# Shaping an antibody interface against Cupin

The target was Cupin: MILSFAQMEETPMPQFKGGEKTTFAKMYTDAHNRIMRSRLEPGASIGLHTHEGNSEAVYILSGTGKALYDGGEERLQPGDCHYCPEGHSHSIVNDGTEDLVFFAVVPQHN

The starting antibody Fv, with heavy and light chains each numbered sequentially, was: VH: QVQLVQSGAEVKKPGASVKVSCKASGYLFRFFLIHWVRQAPGQGLEWMGYIAIADDIQKYNEKFRGKATMTSDTSASTAYMELSSLRSDDTAVYYCARRLPFSSYLGYWGQGTTVTVSS VL: DIVMTQSPSTLSASVGDRVTITCKASQDINTSLAWYQQKPGKAPKLLISDATKLQSGVPSRFSGSGSGTEFTLTISSLQPDDFATYFCQQDKRSPRTFGQGTKLEIK

The two are predicted to dock like this:
């Protein structure tokens, strides 16, 4: 199965997870995974949230930003994979001047 | 320095309730879960569940669903666990705990709160 | 639930002995296993994570091994400070479960 993100429409998610401005996502979801190509406009963020019954891997495609994780900040750049395990909280922030574009997968833990 | 300080020992009669507190210091309270673990006298440890402080989500071990209620007060950096309809077999030491940085395992523990249920 | 079974339940040994405690999981947990030490009246102390990873500040005489369903905690040369109860805990599936404990008594 091929997921063609180029043929998907973006869904705007303003103040996603209590963050700033808008997250835009192209999303596929089934019983086992949520698979996404997403972007944060400059100054946008995904608010601090917890992964319960799942986890998240976020692979940075372009732009820069930071993750809030374990009470600190981790810089994000293209080629980085930010991993939030089950039972951990994180936030993704675009503090740069370009779109922060990433691939993400949220596997379900059963 | 991460610390979890729990409320003092409680003696209760069957049918009563008790609320145990766990005050956290030395870290950003919203960033970590608070787990609760019980130990009955002479017995092993039982994981009761956790509260996710960031989004106020609880996950209970099904054995304790309906018995335990986990809450928090972020402004006081304090987690609570209330036990309802106490029975003699609820007599135990109750611990709060937090994971280590960059780990899923419980490295920081409160001193424990002894709850004794007797008629 | 994943049942964790420790053996032996009680172990008597002398200072300087090599001791081994075994933990068996009822299902494959890969390496998602921790070992805790608990002294009387105290909270548990994490010794080993992910079956083999020694925690900072834990003496090198402690080691862990195993994967899948069988795991061991080894103390290579027993010291007086090692008198305690030891618990294994799996972190593979909810609910997280502990072994029943192994009480280590020093002769």
């Amino acid at each position: 199965m091929i997921l063609s993100f180029a043929q998907m429409e973006e869904t705007p998610m303003p103040q996603f997870k209590g963050g700033e401005k808008t997250t835009f996502a192209k999303m596929y979801t089934d019983a086992h995974n949520r698979i996404m190509r997403s972007r944060l406009e400059p100054g946008a963020s995904i608010g601090l949230h917890t992964h319960e019954g799942n986890s998240e891997a976020v692979y940075i495609l372009s732009g820069t930003g930071k993750a809030l994780y374990d009470g600190g900040e981790e810089r994000l750049q293209p080629g980085d994979c930010h991993y939030c395990p089950e039972g951990h909280s994180h936030s993704i922030v675009n503090d740069g001047t370009e779109d922060l574009v990433f691939f993400a997968v949220v596997p379900q833990h059963n | 320095q991460v610390q979890l300080v729990q409320s003092g020992a409680e003696v209760k009669k069957p049918g009563a309730s008790v609320k145990v507190s766990c005050k956290a210091s030395g870290y950003l309270f919203r960033f970590f879960l608070i787990h609760w673990v019980r130990q009955a006298p002479g017995q092993g440890l039982e994981w009761m569940g956790y509260i996710a402080i960031a989004d106020d989500i609880q996950k209970y071990n099904e054995k304790f669903r309906g018995k335990a209620t986990m809450t928090s007060d972020t402004s006081a950096s304090t987690a609570y666990m209330e036990l309802s309809s106490l029975r003699s077999d609820d007599t135990a030491v109750y611990y709060c705990a937090r994971r280590l940085p960059f780990s899923s395992y419980l490295g920081y523990w409160g001193q424990g709160t002894t709850v004794t249920v007797s008629s | 639930d994943i049942v964790m079974t420790q053996s032996p339940s009680t172990l008597s040994a002398s200072v300087g002995d090599r001791v081994t405690i075994t933990c068996k999981a009822s299902q494959d947990i890969n390496t998602s296993l921790a070992w805790y030490q608990q002294k009387p009246g105290k909270a548990p102390k994490l010794l080993i994570s992910d079956a083999t990873k020694l925690q900072s500040g834990v003496p090198s005489r402690f080691s862990g091994s195993g994967s899948g369903t069988e795991f061991t905690l080894t103390i290579s040369s027993l010291q007086p400070d090692d008198f305690a109860t030891y618990f294994c805990q799996q972190d593979k599936r909810s609910p997280r479960t502990f072994g029943q404990g192994t009480k280590l008594e020093i002769k």

All structures and binding effects described here were predicted by computer, not measured in a lab.

## The CDR-H1 and CDR-H3 loops

The first mutant carried heavy R30K, trading one positive side chain for another in CDR-H1. The starting design had no reliable placement on Cupin, so the arginine had no known partners. With this swap, binding was likely to be poorer. The mutant could not be placed either, leaving the loss unexplained.

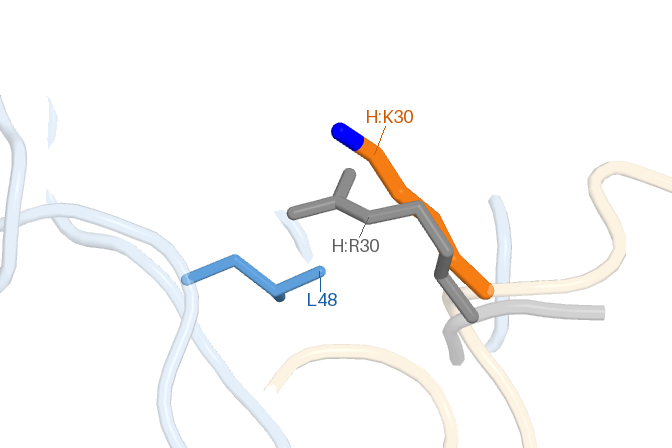
Heavy R30K near target L48, with the old side chain gray, the new one orange and target residues blue. Throughout, dashed lines are the polar contacts of just the one model drawn; the discussion ignores those that don't recur across predictions.

Next came heavy L28G, R30Y and F32V, all CDR-H1 positions with unknown contacts. Relative to the parent, meaning the best design so far, predicted affinity was lowered. Two hydrophobic side chains shrank and a charge disappeared, but no dependable structure showed which mattered.

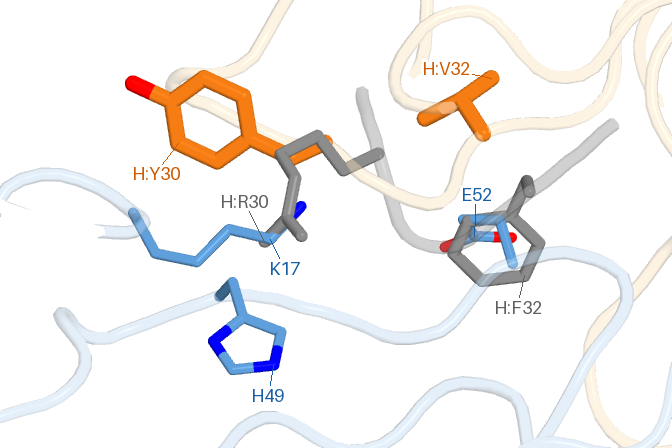
Heavy R30Y and F32V near target K17, H49 and E52, with the parent laid onto the mutant's pose.

Heavy L28D and R99L added an acid to CDR-H1 and removed a base from CDR-H3, again with no known partners. This mutant was predicted to engage Cupin less tightly than the parent. Its position was too uncertain to suggest why, and the starting design stayed.

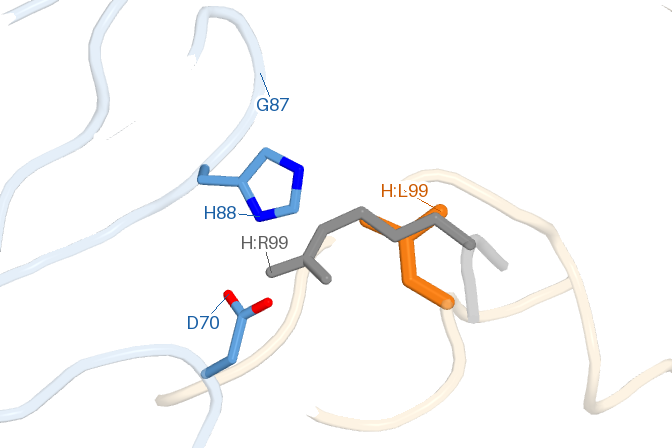
Heavy R99L near target D70, G87 and H88.

## Around target Y69, G71 and G87

Heavy F102Y added a hydroxyl to a CDR-H3 ring whose surroundings were still unresolved. With it, binding was expected to be better, and the mutant became the parent. The complex now took a definite shape: the tyrosine rested against target Y69 and hydrogen-bonded to target E74, while its backbone bonded to target D70. The hydroxyl probably helped settle the loop, since it can donate a hydrogen bond that the phenylalanine ring cannot.

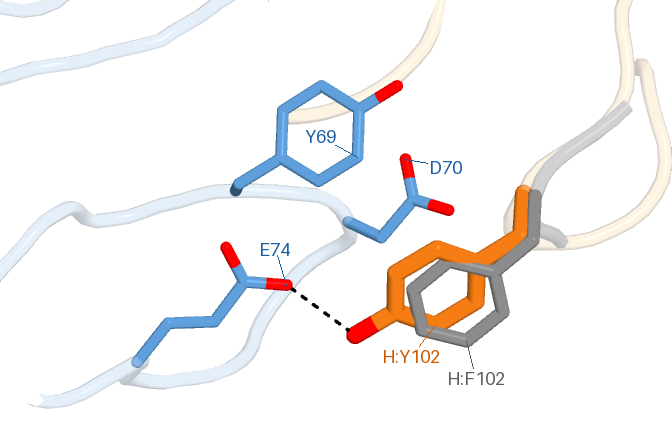
Heavy F102Y near target Y69, D70 and E74.

The following mutant combined heavy L28I, R30K and Y102F. In the parent, the leucine touched target G71, the arginine lay against target L48, and the tyrosine met target Y69, D70 and E74. Computed affinity was sharply lowered, and the defined binding mode vanished. Both the lysine and the phenylalanine had fared worse in single comparisons, so either could have contributed; the isoleucine's share was unknown.

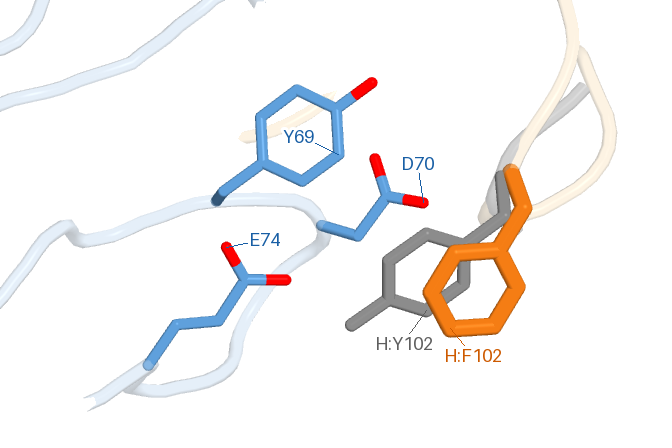
Heavy Y102F near target Y69, D70 and E74, with the mutant laid onto the parent's pose.

Heavy L28K and S104D replaced the leucine against target G71 and a CDR-H3 serine that grazed target H88. The mutant was modelled to bind more tightly than the parent, and both swaps were kept. The lysine stayed against target G71 and added a hydrogen bond to its backbone, while the aspartate hydrogen-bonded to target H88. Heavy F31 also gained contact with target D70. Better polar pairing plausibly helped, though neither swap was tested alone.

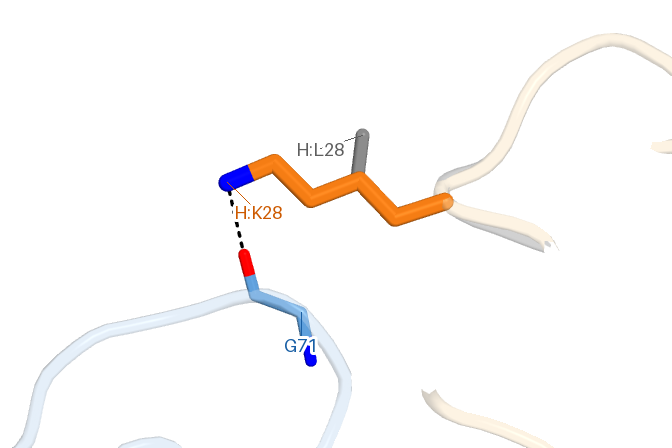
Heavy L28K near target G71.

Heavy L33N put an amide in CDR-H1 where a leucine had leaned on target G87. With this swap, binding was likely to be far better, and the mutant took over as parent. The asparagine hydrogen-bonded to the backbone of target G87, although heavy Y50 lost its bond to target E86. Glycine offers little but polar backbone, which probably suited an amide more than a greasy side chain of similar size.

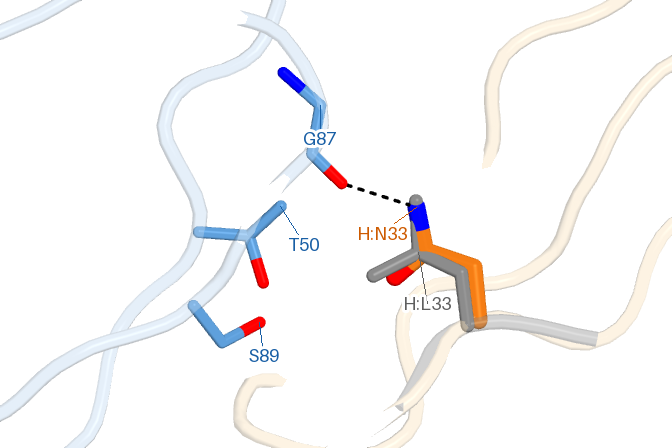
Heavy L33N near target T50, G87 and S89.

## CDR-H2, CDR-L1 and the CDR-H3 ring

Heavy Q58T in CDR-H2 and light N30S in CDR-L1 changed two residues with no lasting hold on Cupin. Predicted affinity was about the same, and the parent was retained. Neither new side chain made consistent contact, which probably explained the indifference.

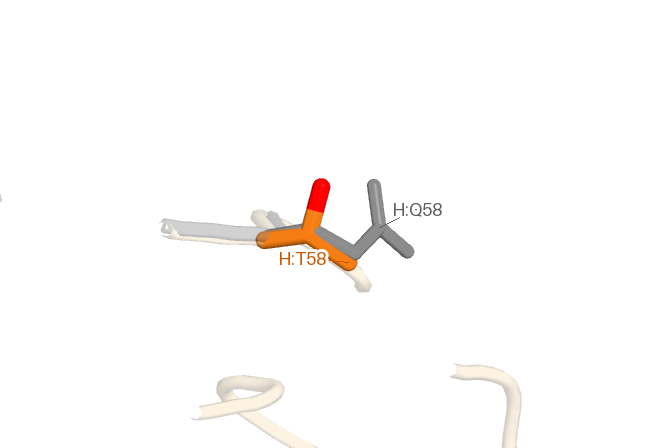
Heavy Q58T, with no target residue close enough to draw.

Heavy I57V trimmed one carbon from a CDR-H2 side chain that sat against target E52. The mutant was expected to hold Cupin less tightly than the parent. Valine did not maintain that contact, suggesting that isoleucine's extra reach was useful. Even a charged glutamate has a hydrocarbon stem for a nonpolar neighbour to cover.

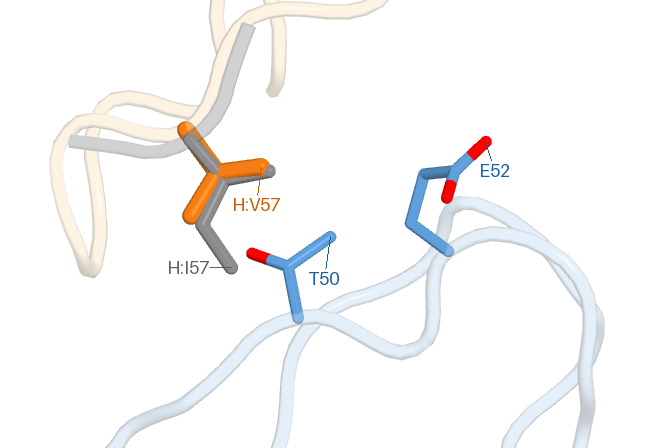
Heavy I57V near target T50 and E52.

Heavy Y102W enlarged the CDR-H3 ring, which in this parent lay against target Y69 while its backbone bonded to target D70. With tryptophan, binding was predicted to be far poorer, and no trustworthy complex emerged. Since phenylalanine had also done worse than tyrosine, aromatic character alone seemed insufficient. The site probably favored both tyrosine's size and its hydroxyl.

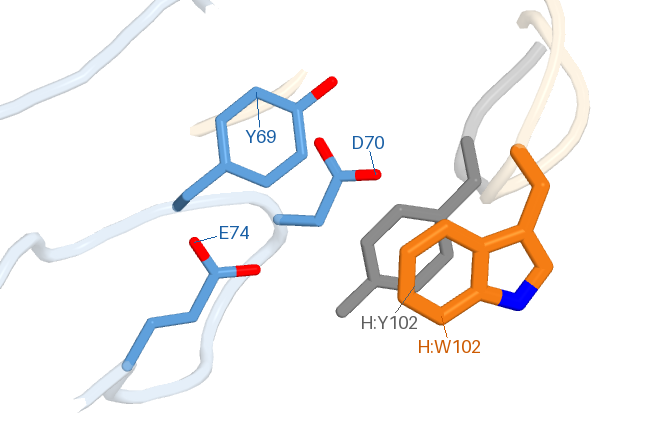
Heavy Y102W near target Y69, D70 and E74, with the mutant overlaid on the parent's pose.

Heavy A52G, heavy Q58T and light S32R arrived together. The alanine, in CDR-H2, had pressed against target T50, while the other two lacked stable contacts. Modelled affinity was raised, and all three swaps entered the parent.

The glycine only brushed target T50, the threonine skimmed target E52, and the arginine found no regular partner. Nearby, heavy Y50 settled against target E52 and G87 and regained its hydrogen bond to target E86, while heavy K59 lost a salt bridge to target E52. Removing the alanine's methyl may have let CDR-H2 reseat, but this mutant could not separate the three swaps.

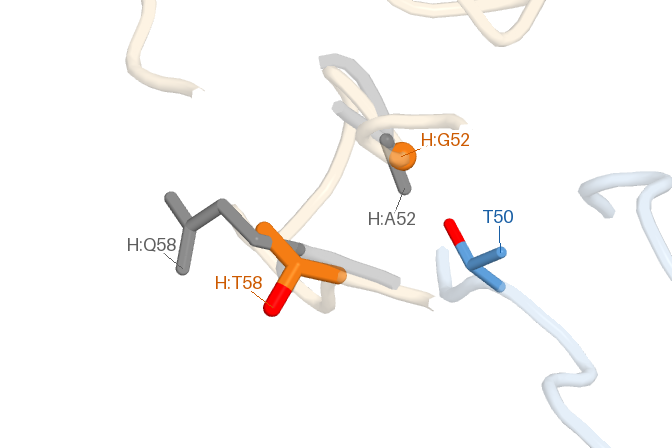
Heavy A52G and Q58T, shown with target T50.

## Facing target D70, L48 and T50

Heavy R99K altered a CDR-H3 arginine that formed a salt bridge with target D70 and both touched and hydrogen-bonded to target H88. The mutant was computed to engage Cupin far less tightly than the parent, and it could not be positioned reliably. Positive charge was apparently not enough. Arginine's broad, flat tip can serve two partners in a way that lysine's single amine may not.

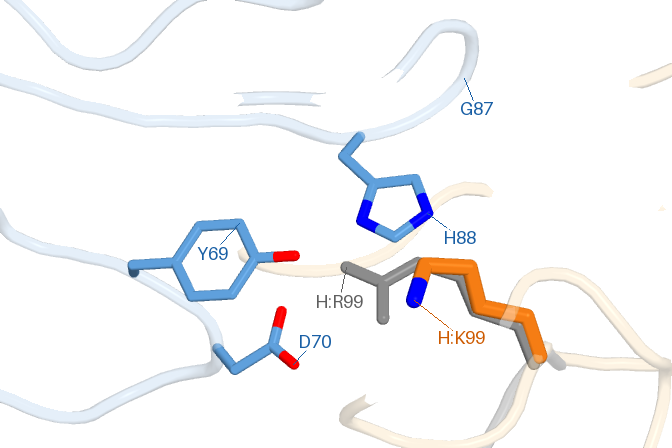
Heavy R99K near target Y69, D70, G87 and H88, with the mutant laid onto the parent's pose.

Heavy R30F, F31K and N33Q rewrote much of CDR-H1. The arginine had touched target L48, the phenylalanine had covered target L48 and L68 through G71, and the asparagine had bonded to the backbone of target G87. With these swaps, binding was likely to be much poorer, and the binding mode became uncertain. Losing the ring's broad contact or lengthening the amide could have been responsible, but no swap was isolated.

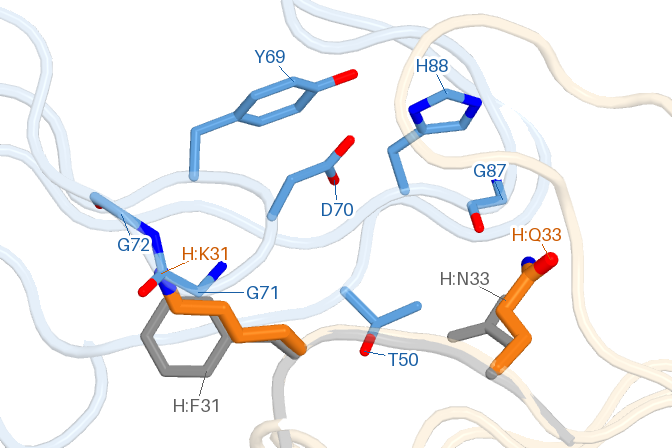
Heavy F31K and N33Q near target T50, Y69, D70 and G87, with the mutant overlaid on the parent's pose.

Heavy G52S added a small polar side chain where glycine had just brushed target T50. Predicted affinity was lowered, even though the serine touched that threonine and hydrogen-bonded to it. Heavy K59 recovered its salt bridge to target E52, but heavy Y50 lost its contacts with target E52, E86 and G87. This resembled the arrangement with alanine, suggesting that even a small side chain here kept heavy Y50 from a more valuable position.

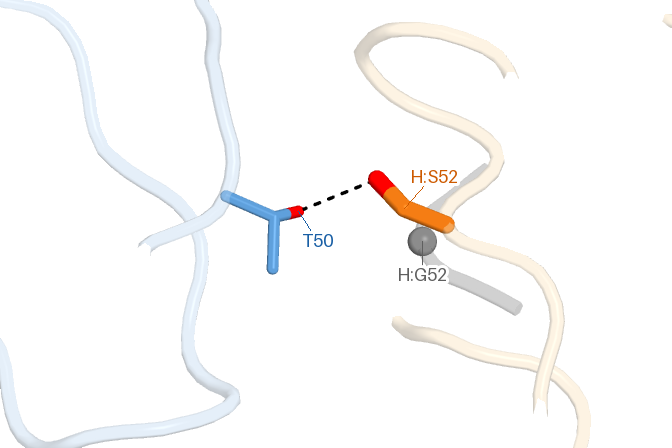
Heavy G52S near target T50.

Heavy F31V shrank the CDR-H1 residue that spanned target L48, L68, Y69, D70 and G71. The mutant was predicted to bind far less tightly than the parent, with no convincing placement on Cupin. Valine kept the hydrophobic character but was probably too small to cover the same patch.

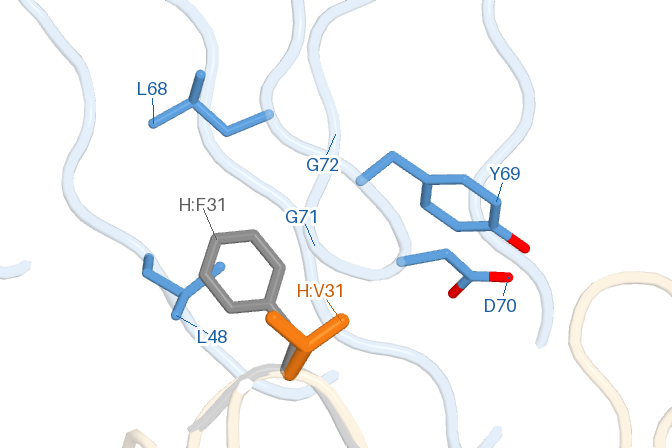
Heavy F31V near target L48 and L68 through G72, with the mutant laid onto the parent's pose.

## The whole interface

The best design carried heavy L28K, L33N, A52G, Q58T, F102Y and S104D, plus light S32R. It was predicted to bind far better than the start, with a confidently modelled interface.

Its sequence was: VH: QVQLVQSGAEVKKPGASVKVSCKASGYKFRFFNIHWVRQAPGQGLEWMGYIGIADDITKYNEKFRGKATMTSDTSASTAYMELSSLRSDDTAVYYCARRLPYSDYLGYWGQGTTVTVSS VL: DIVMTQSPSTLSASVGDRVTITCKASQDINTRLAWYQQKPGKAPKLLISDATKLQSGVPSRFSGSGSGTEFTLTISSLQPDDFATYFCQQDKRSPRTFGQGTKLEIK

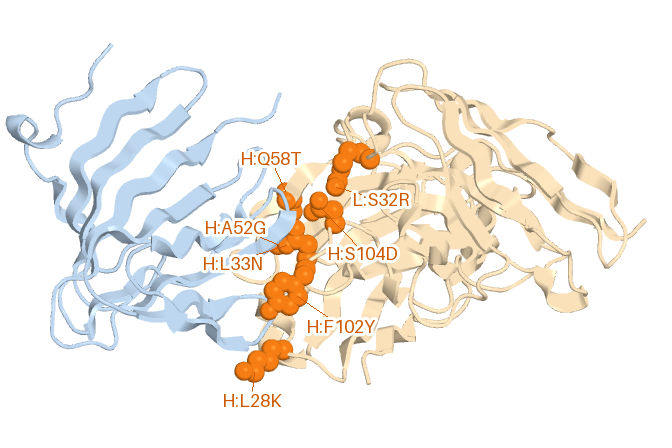
The final complex, with Cupin pale blue, the antibody pale orange and side chains that differ from the start as orange spheres.

The predictions favored an interface carried by the heavy chain. In CDR-H1, they preferred a broad ring at heavy 31, over target L48 and L68 through G71, and a short amide at heavy 33 for the backbone of target G87. In CDR-H3, they preferred arginine at heavy 99, linking target D70 and H88, and tyrosine at heavy 102, meeting target Y69, D70 and E74. Heavy K28 and D104, hydrogen-bonding to target G71 and H88, were supported only as a pair.

In CDR-H2, the predictions favored isoleucine at heavy 57 to reach target E52, and glycine at heavy 52, apparently allowing heavy Y50 to engage. Heavy A54 and D55 also met target L48 through T50 but were never varied, and neither heavy T58 nor light R32 had a demonstrated benefit of its own.

The swaps to avoid often looked conservative: valine at heavy 31 or 57, serine at heavy 52, lysine at heavy 30 or 99, and phenylalanine or tryptophan at heavy 102. On this surface, the predictions favored a particular reach, shape and hydrogen-bonding pattern over general chemical resemblance.